# Minibinder variants against a 2OG-Fe(II) oxygenase

Our target was a 2OG-Fe(II) oxygenase from Pseudonocardiaceae.

Target sequence: MTVVILHEVAEFLGERRRSDVLQLLSSPSLEWERSDRLGRTTFGRMWQLANSAMHKRPEMIQLSTLMASVVYDEMRRYMPALLPDSANLIPQVFPVRMEGNAEEPPAQWAHKDEARGRHPLATSLYYAEVENVTGGALALHDSSGEVCTRVHPVADQLVAIAGDQVHSVEPLTTGKRITVVTNFYHT

Starting binder: STVLSYRELYERFKKMVERLGKGNKKIAKKYLKKLKDAKFDKEALYKVIEEFFSFLSKKNFSFFFFFK

Structure prediction before any mutation:
Amino acid sequence: MTVVILHEVAEFLGERRRSDVLQLLSSPSLEWERSDRLGRTTFGRMWQLANSAMHKRPEMIQLSTLMASVVYDEMRRYMPALLPDSANLIPQVFPVRMEGNAEEPPAQWAHKDEARGRHPLATSLYYAEVENVTGGALALHDSSGEVCTRVHPVADQLVAIAGDQVHSVEPLTTGKRITVVTNFYHT
Amino acid sequence: STVLSYRELYERFKKMVERLGKGNKKIAKKYLKKLKDAKFDKEALYKVIEEFFSFLSKKNFSFFFFFK
């Protein structure tokens, strides 16, 4: 039985800053792309920004700088064992959009986040928008593959977990869910 | 549309680069210089930040691995 490392924070940015984040993410200059073309763990109505747009848009410069800084501070305070006080931490920030569908609900099957064969030290999801949702929970899996913890979407919540935690996103049958993922990698 | 004022963006980014110092001293020095040269120039600041994240992504996340 694996102990799950999990930190949840309600009202992480507050209403005004959350609204500003949503306004950034609503910009017509942002190019959204189906996630199943970016990785093999997603199904259905799930979108991420095109990789070519991730670093070039003023909106993403704003979002990336904000989230990398506030999430770092939060994790250093409450999960310092996961983020050593080291200059070697590399942030990765990206938004994810899911749109509920009763007949073909989007989901993401169990995985660990990975880049170049490495897992992050820590990962987090900030729930920028949660609108009339049914399903869409973040499911944390134990070593047997069973779901041992569910985190239901709540607007303005931050959820932080160990970077090697196996997790999935359960089918979203109704509503809309926009998260901003912030991962920290060791160089 | 913004969530950070110019000053907040500058200061938060500067702090982020300074945290790279111990393990990435050469990179931190480079971007702190670029940041200093971009002071009071909004477009230059955004370009420095864009370059920083693009460099880190290229070095650490390889676009190829995200699609396989």

Every structure and outcome here was predicted by computer, and none has been tested experimentally.

## 1. R12S, E50W and K68S

We began with R12S, E50W and K68S: probably a much worse binder. The binder's Arg12 had hydrogen-bonded to the target's Ser69, which serine barely reached. Trp50 met the target's His55 but gave up Ile61, while the previously free residue 68 bonded to Arg177 and Thr179. No single replacement could be blamed, and the starting design remained the current lead.

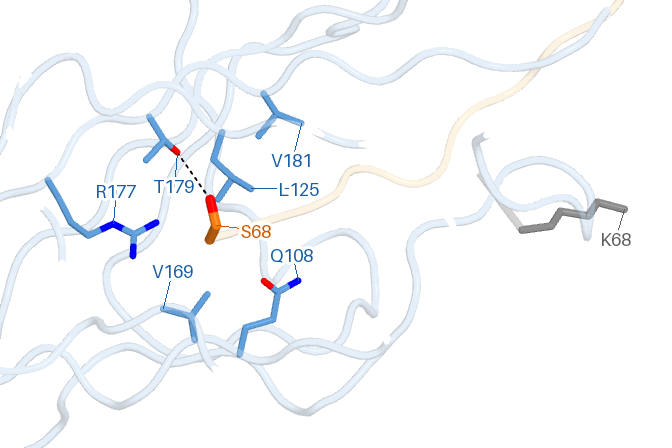
K68S near the target's Arg177 and Thr179, with the old side chain gray, the new one orange and target residues blue. Here and below, any dashes link polar atoms that lie close in one sampled model; the text counts only contacts that most of the models share.

## 2. S54P, K59T and F63Y

Of the two, the current lead and the S54P, K59T, F63Y variant, the better predicted binder was the lead. Pro54 found the target's Ile90, but Tyr63 lost phenylalanine's contact with Asn51, Thr59 held nothing, and the pose shifted. Proline within a helix removes a backbone hydrogen bond, so it was one plausible culprit.

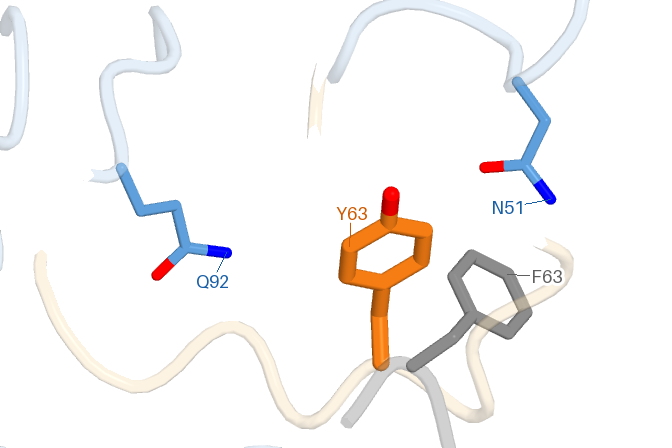
F63Y with the target's Asn51 and Gln92.

## 3. S62W

With S62W in place, predicted binding stayed level. In the binder's C-terminal tail, serine had only grazed the target's Arg116, whereas tryptophan lay against Pro91, Gln92 and Tyr185. But the binder's Phe61 let go of the target's Gln92 and Ala115, so gain and loss may have cancelled. We kept serine for now.

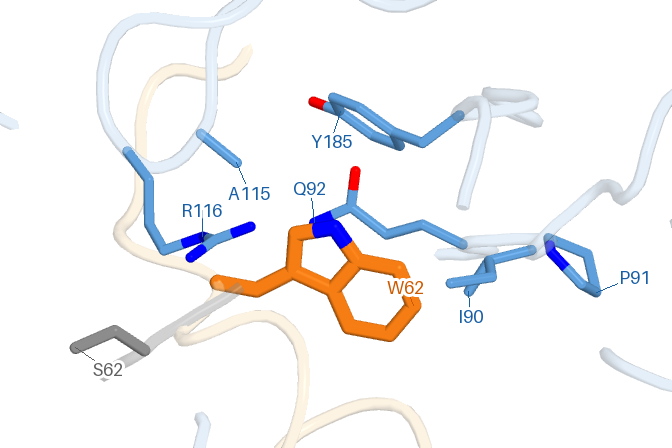
S62W with the target's Pro91, Gln92 and Tyr185.

## 4. E50R

Next came E50R, in the binder's third helix: probably a worse binder. Arginine kept glutamate's contacts with the target's Lys56 and Ile61 and added His55, while the binder's Tyr46 stopped packing against Gln62. A positive charge beside the target's lysine was presumably less welcome than a negative one, and Glu50 stayed.

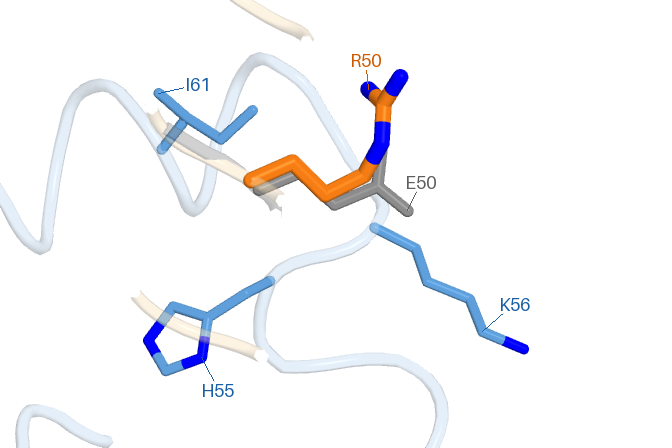
E50R with the target's His55, Lys56 and Ile61.

## 5. K58R

Between the current lead and the K58R variant, neither was predicted to bind better. Lysine had brushed the target's Arg116, and the new residue bonded to it through its backbone. Any side chain could offer that backbone, which may explain the tie. The lead stood.

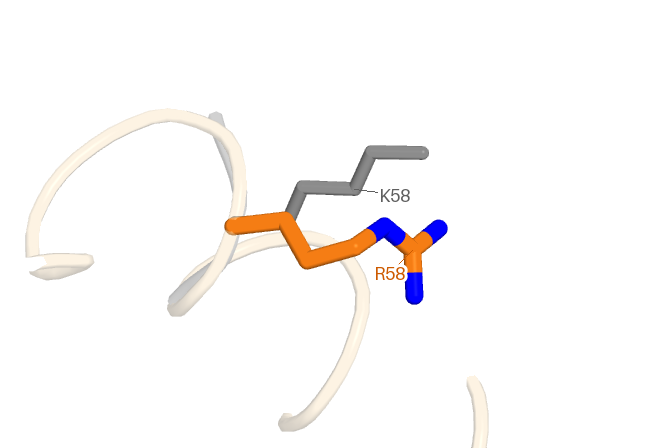
K58R, with no target residue near enough to be drawn.

## 6. T2Y

With T2Y in place, predicted binding rose. In the binder's N-terminal loop, threonine had rested on the target's Gln62; tyrosine reached Pro58 instead. The binder's Ser1 gained hydrogen bonds to the target's Gln23 and Glu59, although Val3 lost some packing. Aromatic rings sit well against proline, and this one may have helped seat the loop. The variant became the current lead.

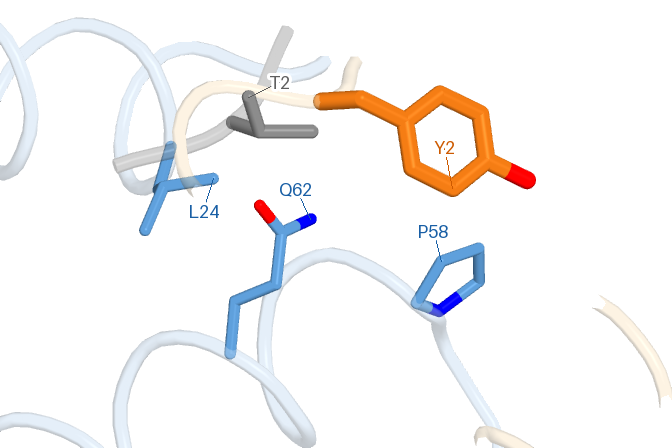
T2Y with the target's Leu24, Pro58 and Gln62.

## 7. N60E, F63Y and F67Y

Now N60E, F63Y and F67Y, all in the tail: probably a much worse binder. Residue 60 still touched the target's Ile90. Residues 63 and 67, previously without stable partners, now met Met54 and grazed Leu38, respectively. These contacts did not explain so large a drop, and the lead was unchanged.

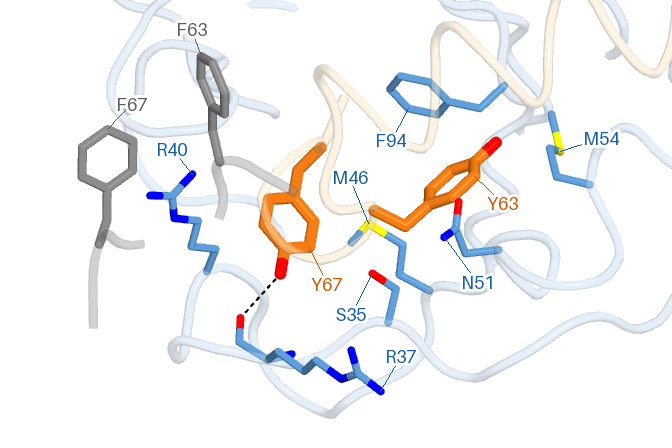
F67Y and F63Y with the target's Arg37, Asn51, Met54 and Phe94.

## 8. L4I, L20F and S62W

Of the current lead and the L4I, L20F, S62W variant, the better predicted binder was the variant. Ile4 kept the backbone bond to the target's Gln62 and the contact with Leu66, and now also packed against Gln62. In the first helix, Leu20 had skimmed the target's Asn88 and Leu89, whereas phenylalanine settled on Ile90.

Trp62, replacing an unengaged serine, covered the target's His55, Pro91, Gln92 and Tyr185 and hydrogen-bonded to the Pro91 backbone. Fuller packing plausibly helped, but remember that S62W alone had been neutral on the starting design. We could not divide the credit, and all three went into the new lead.

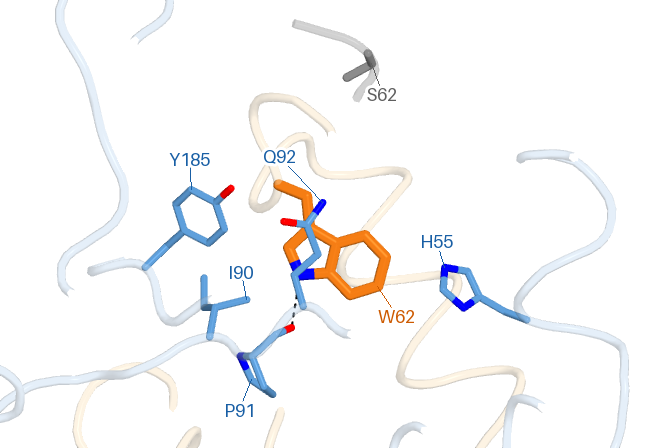
S62W with the target's His55, Pro91, Gln92 and Tyr185.

## 9. L56Y, F67N and K68N

With L56Y, F67N and K68N in place, predicted binding fell. In the current lead, Phe67 lay against the target's Gln48, Phe94 and Val96, and Lys68 formed a salt bridge with Asp113. The asparagines traded these for other contacts, including hydrogen bonds to Asp113 and Gln108. Residue 56 stayed on the target's Ile90. The trade may have been costly, but it was not tested separately. We kept the lead.

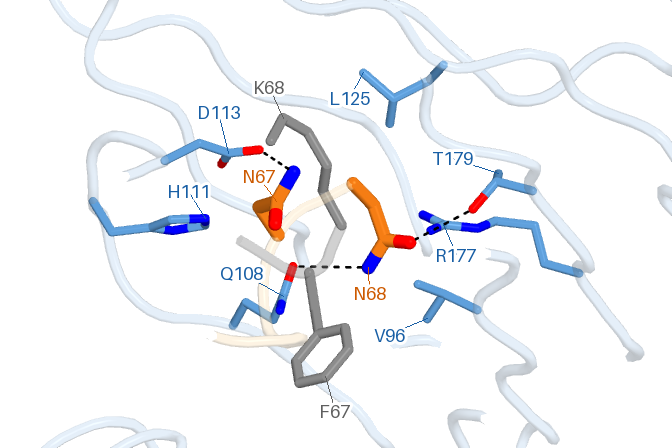
K68N and F67N with the target's Val96, Gln108, Asp113 and Arg177.

## 10. L56Y

Then L56Y alone: probably a worse binder. Tyrosine, like leucine, touched the target's Ile90, and the binder's Phe20 even gained contacts with Tyr72, Leu89 and Pro91. So the contact pattern did not explain the decline; perhaps a ring fitted this spot in the third helix less comfortably. Leu56 stayed.

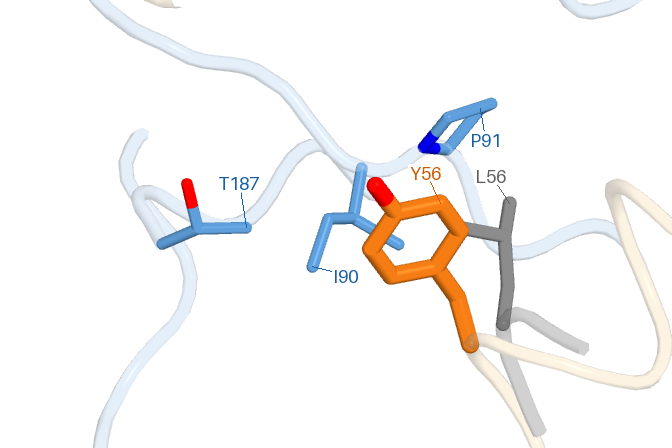
L56Y with the target's Ile90, Pro91 and Thr187.

## 11. R12K, L56F and F65I

Set against the R12K, L56F, F65I variant, the current lead was the better predicted binder, and we kept it. Lys12 retained packing on the target's Leu66 and Ser69 but lost the hydrogen bond, although it also removed the close like-charge pairing with Arg17. Phe56 put another ring on the target's Ile90, and Ile65 left Met54 and Phe94. Any of these could have contributed.

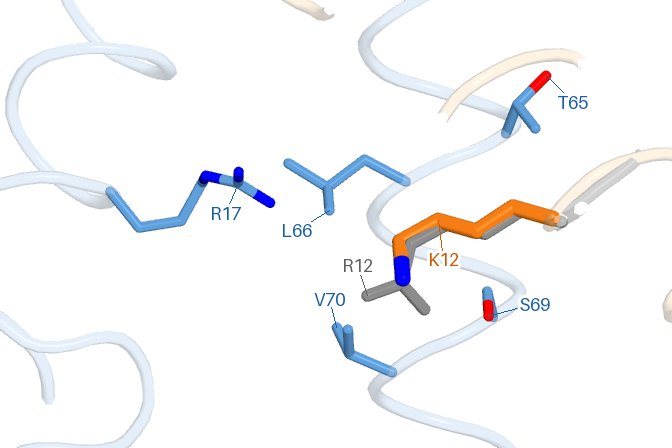
R12K with the target's Arg17, Leu66 and Ser69.

## 12. Y46V

With Y46V in place, predicted binding held steady. Valine, in the third helix, kept the target's Pro58 and Ile61 but lost Gln62, while contacts elsewhere came and went. A small hydrophobic side chain apparently sufficed, though with no gain the lead kept tyrosine.

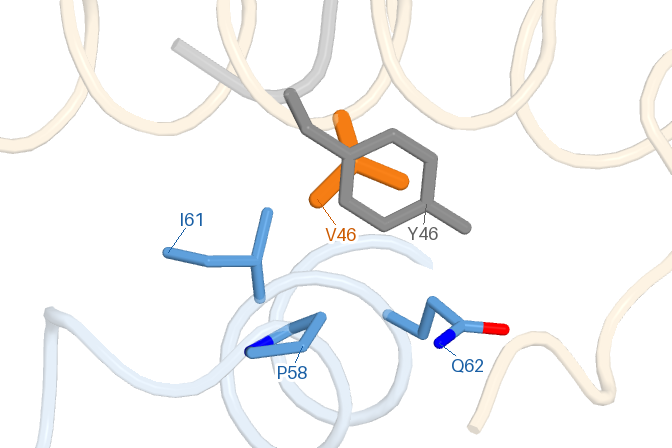
Y46V with the target's Pro58, Ile61 and Gln62.

## 13. M16V

We turned to M16V, in the first helix: probably a neutral change. Methionine had spanned the target's Thr65 and Pro91, while the shorter valine sat on Ala68 and Ser69. One nonpolar contact seemed as good as the other, and methionine stayed.

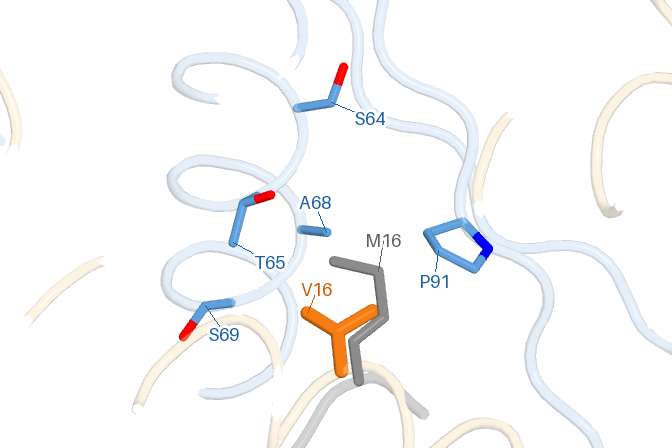
M16V with the target's Thr65, Ala68, Ser69 and Pro91.

## 14. S1H

Of the current lead and the S1H variant, neither was the better predicted binder. Histidine packed on the target's Gln23 instead of Glu59, but both backbone bonds, to Glu59 and Gln62, survived. Those may have mattered more than the side chain. We retained Ser1.

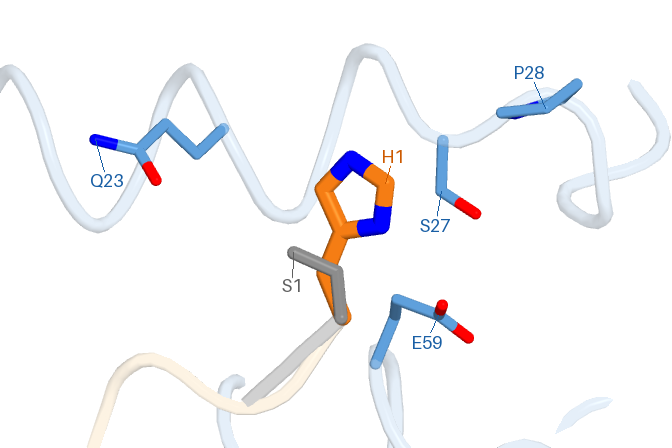
S1H with the target's Gln23 and Glu59.

## 15. F65P

With F65P in place, predicted binding was about the same. Proline lost the target's Met54 but kept Phe94, and the binder's Phe63 picked up Ala115. Notice that proline preserved a Phe94 contact that isoleucine had not, which might explain its tolerance. The lead kept phenylalanine.

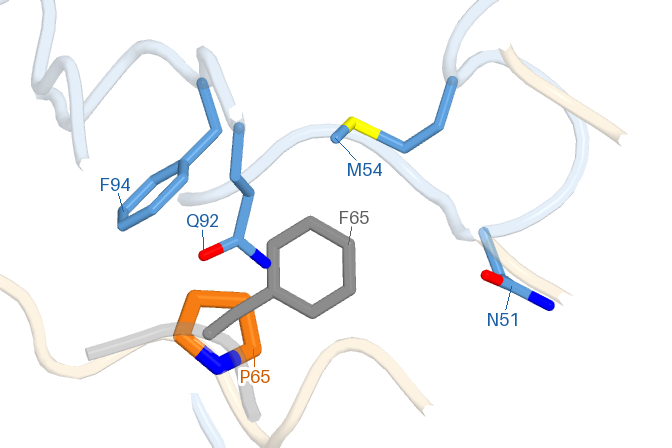
F65P with the target's Met54 and Phe94.

## 16. R12S, F13L and M16K

Next, R12S, F13L and M16K, all in the first helix: probably a much worse binder. In the lead, Arg12 had held the target's Leu66 and Ser69, Phe13 had grazed Thr65, and Met16 had touched Thr65 and Pro91. The variant could not be placed reliably, so we had no new contacts to read. Shortening residue 12 while charging residue 16 may have disrupted this face. The lead stood.

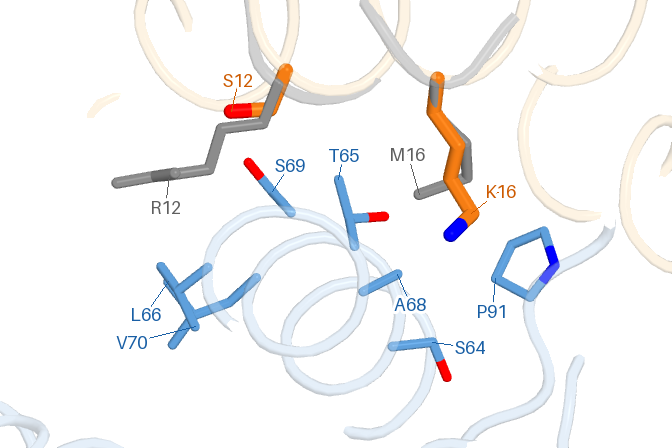
M16K and R12S, overlaid on the earlier pose, with the target's Thr65, Leu66, Ser69 and Pro91.

## 17. S1R, Y46W and F65M

Between the current lead and the S1R, Y46W, F65M variant, the lead was by far the better predicted binder, and it stayed. Arg1 lost the target's Glu59, Met65 left Met54 and Phe94, and Trp46 kept tyrosine's partners. The binder's Tyr2 and Ile4 also lost their packing, suggesting a loosened N-terminal loop, though we could not say which replacement was responsible.

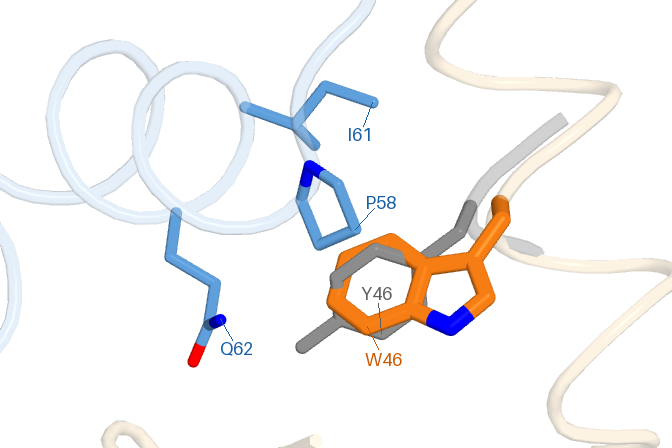
Y46W with the target's Pro58, Ile61 and Gln62.

## 18. M16R, F20Y and F66Y

With M16R, F20Y and F66Y in place, predicted binding fell sharply. Arg16 kept the target's Pro91 but lost Thr65, and Tyr20 left Ile90. Phe66 had nestled among the target's Asp113, Glu114, Pro120 and Tyr185, yet tyrosine only grazed Ala115. Each replacement added polarity where a nonpolar side chain had packed, a plausible shared cause. None was kept.

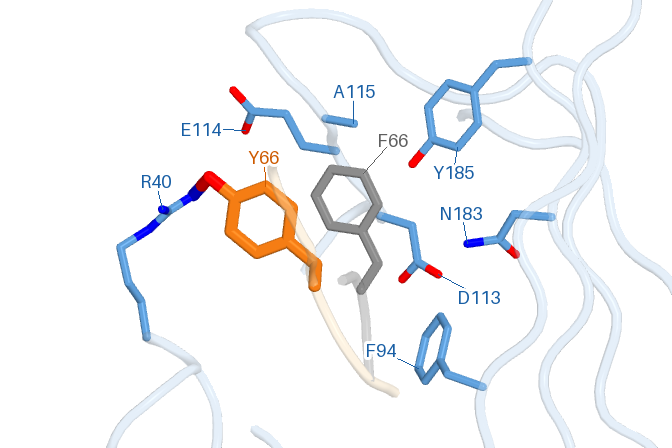
F66Y with the target's Asp113, Glu114, Ala115 and Tyr185.

## What this target wanted

The best design overall was variant 8, carrying T2Y, L4I, L20F and S62W. It was predicted to bind better than the start, with a confidently modelled interface.

Final binder: SYVISYRELYERFKKMVERFGKGNKKIAKKYLKKLKDAKFDKEALYKVIEEFFSFLSKKNFWFFFFFK

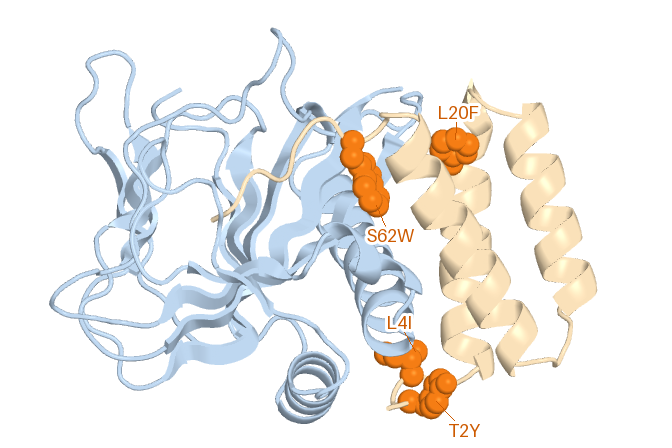
The final complex, with the target pale blue, the binder pale orange and the changed side chains as orange spheres.

So what did the predictions favor? At the N-terminus, they favored tyrosine at binder position 2, against the target's Pro58, in a loop whose backbone bonded to Glu59 and Gln62. Hydrophobic Ile4, Phe20 and Trp62 were favored as a group.

Along the helices, the preferred designs kept Arg12 on the target's Ser69, a nonpolar residue 16, Glu50 beside the target's Lys56 and Leu56 on Ile90. In the modelled tail, Phe66 packed against the target's Tyr185, Phe67 against Phe94 and Val96, and Lys68 paired with Asp113, though none was tested alone. Positions 1, 16, 46, 58 and 65 each tolerated a replacement.

The clearest things to avoid were arginine at 50 and tyrosine at 56, each predicted to weaken binding by itself. More tentatively, since they came only in combinations, the predictions disfavored losing Arg12, putting a positive charge at 16, and adding hydroxyls to the phenylalanines at 20, 63, 66 and 67.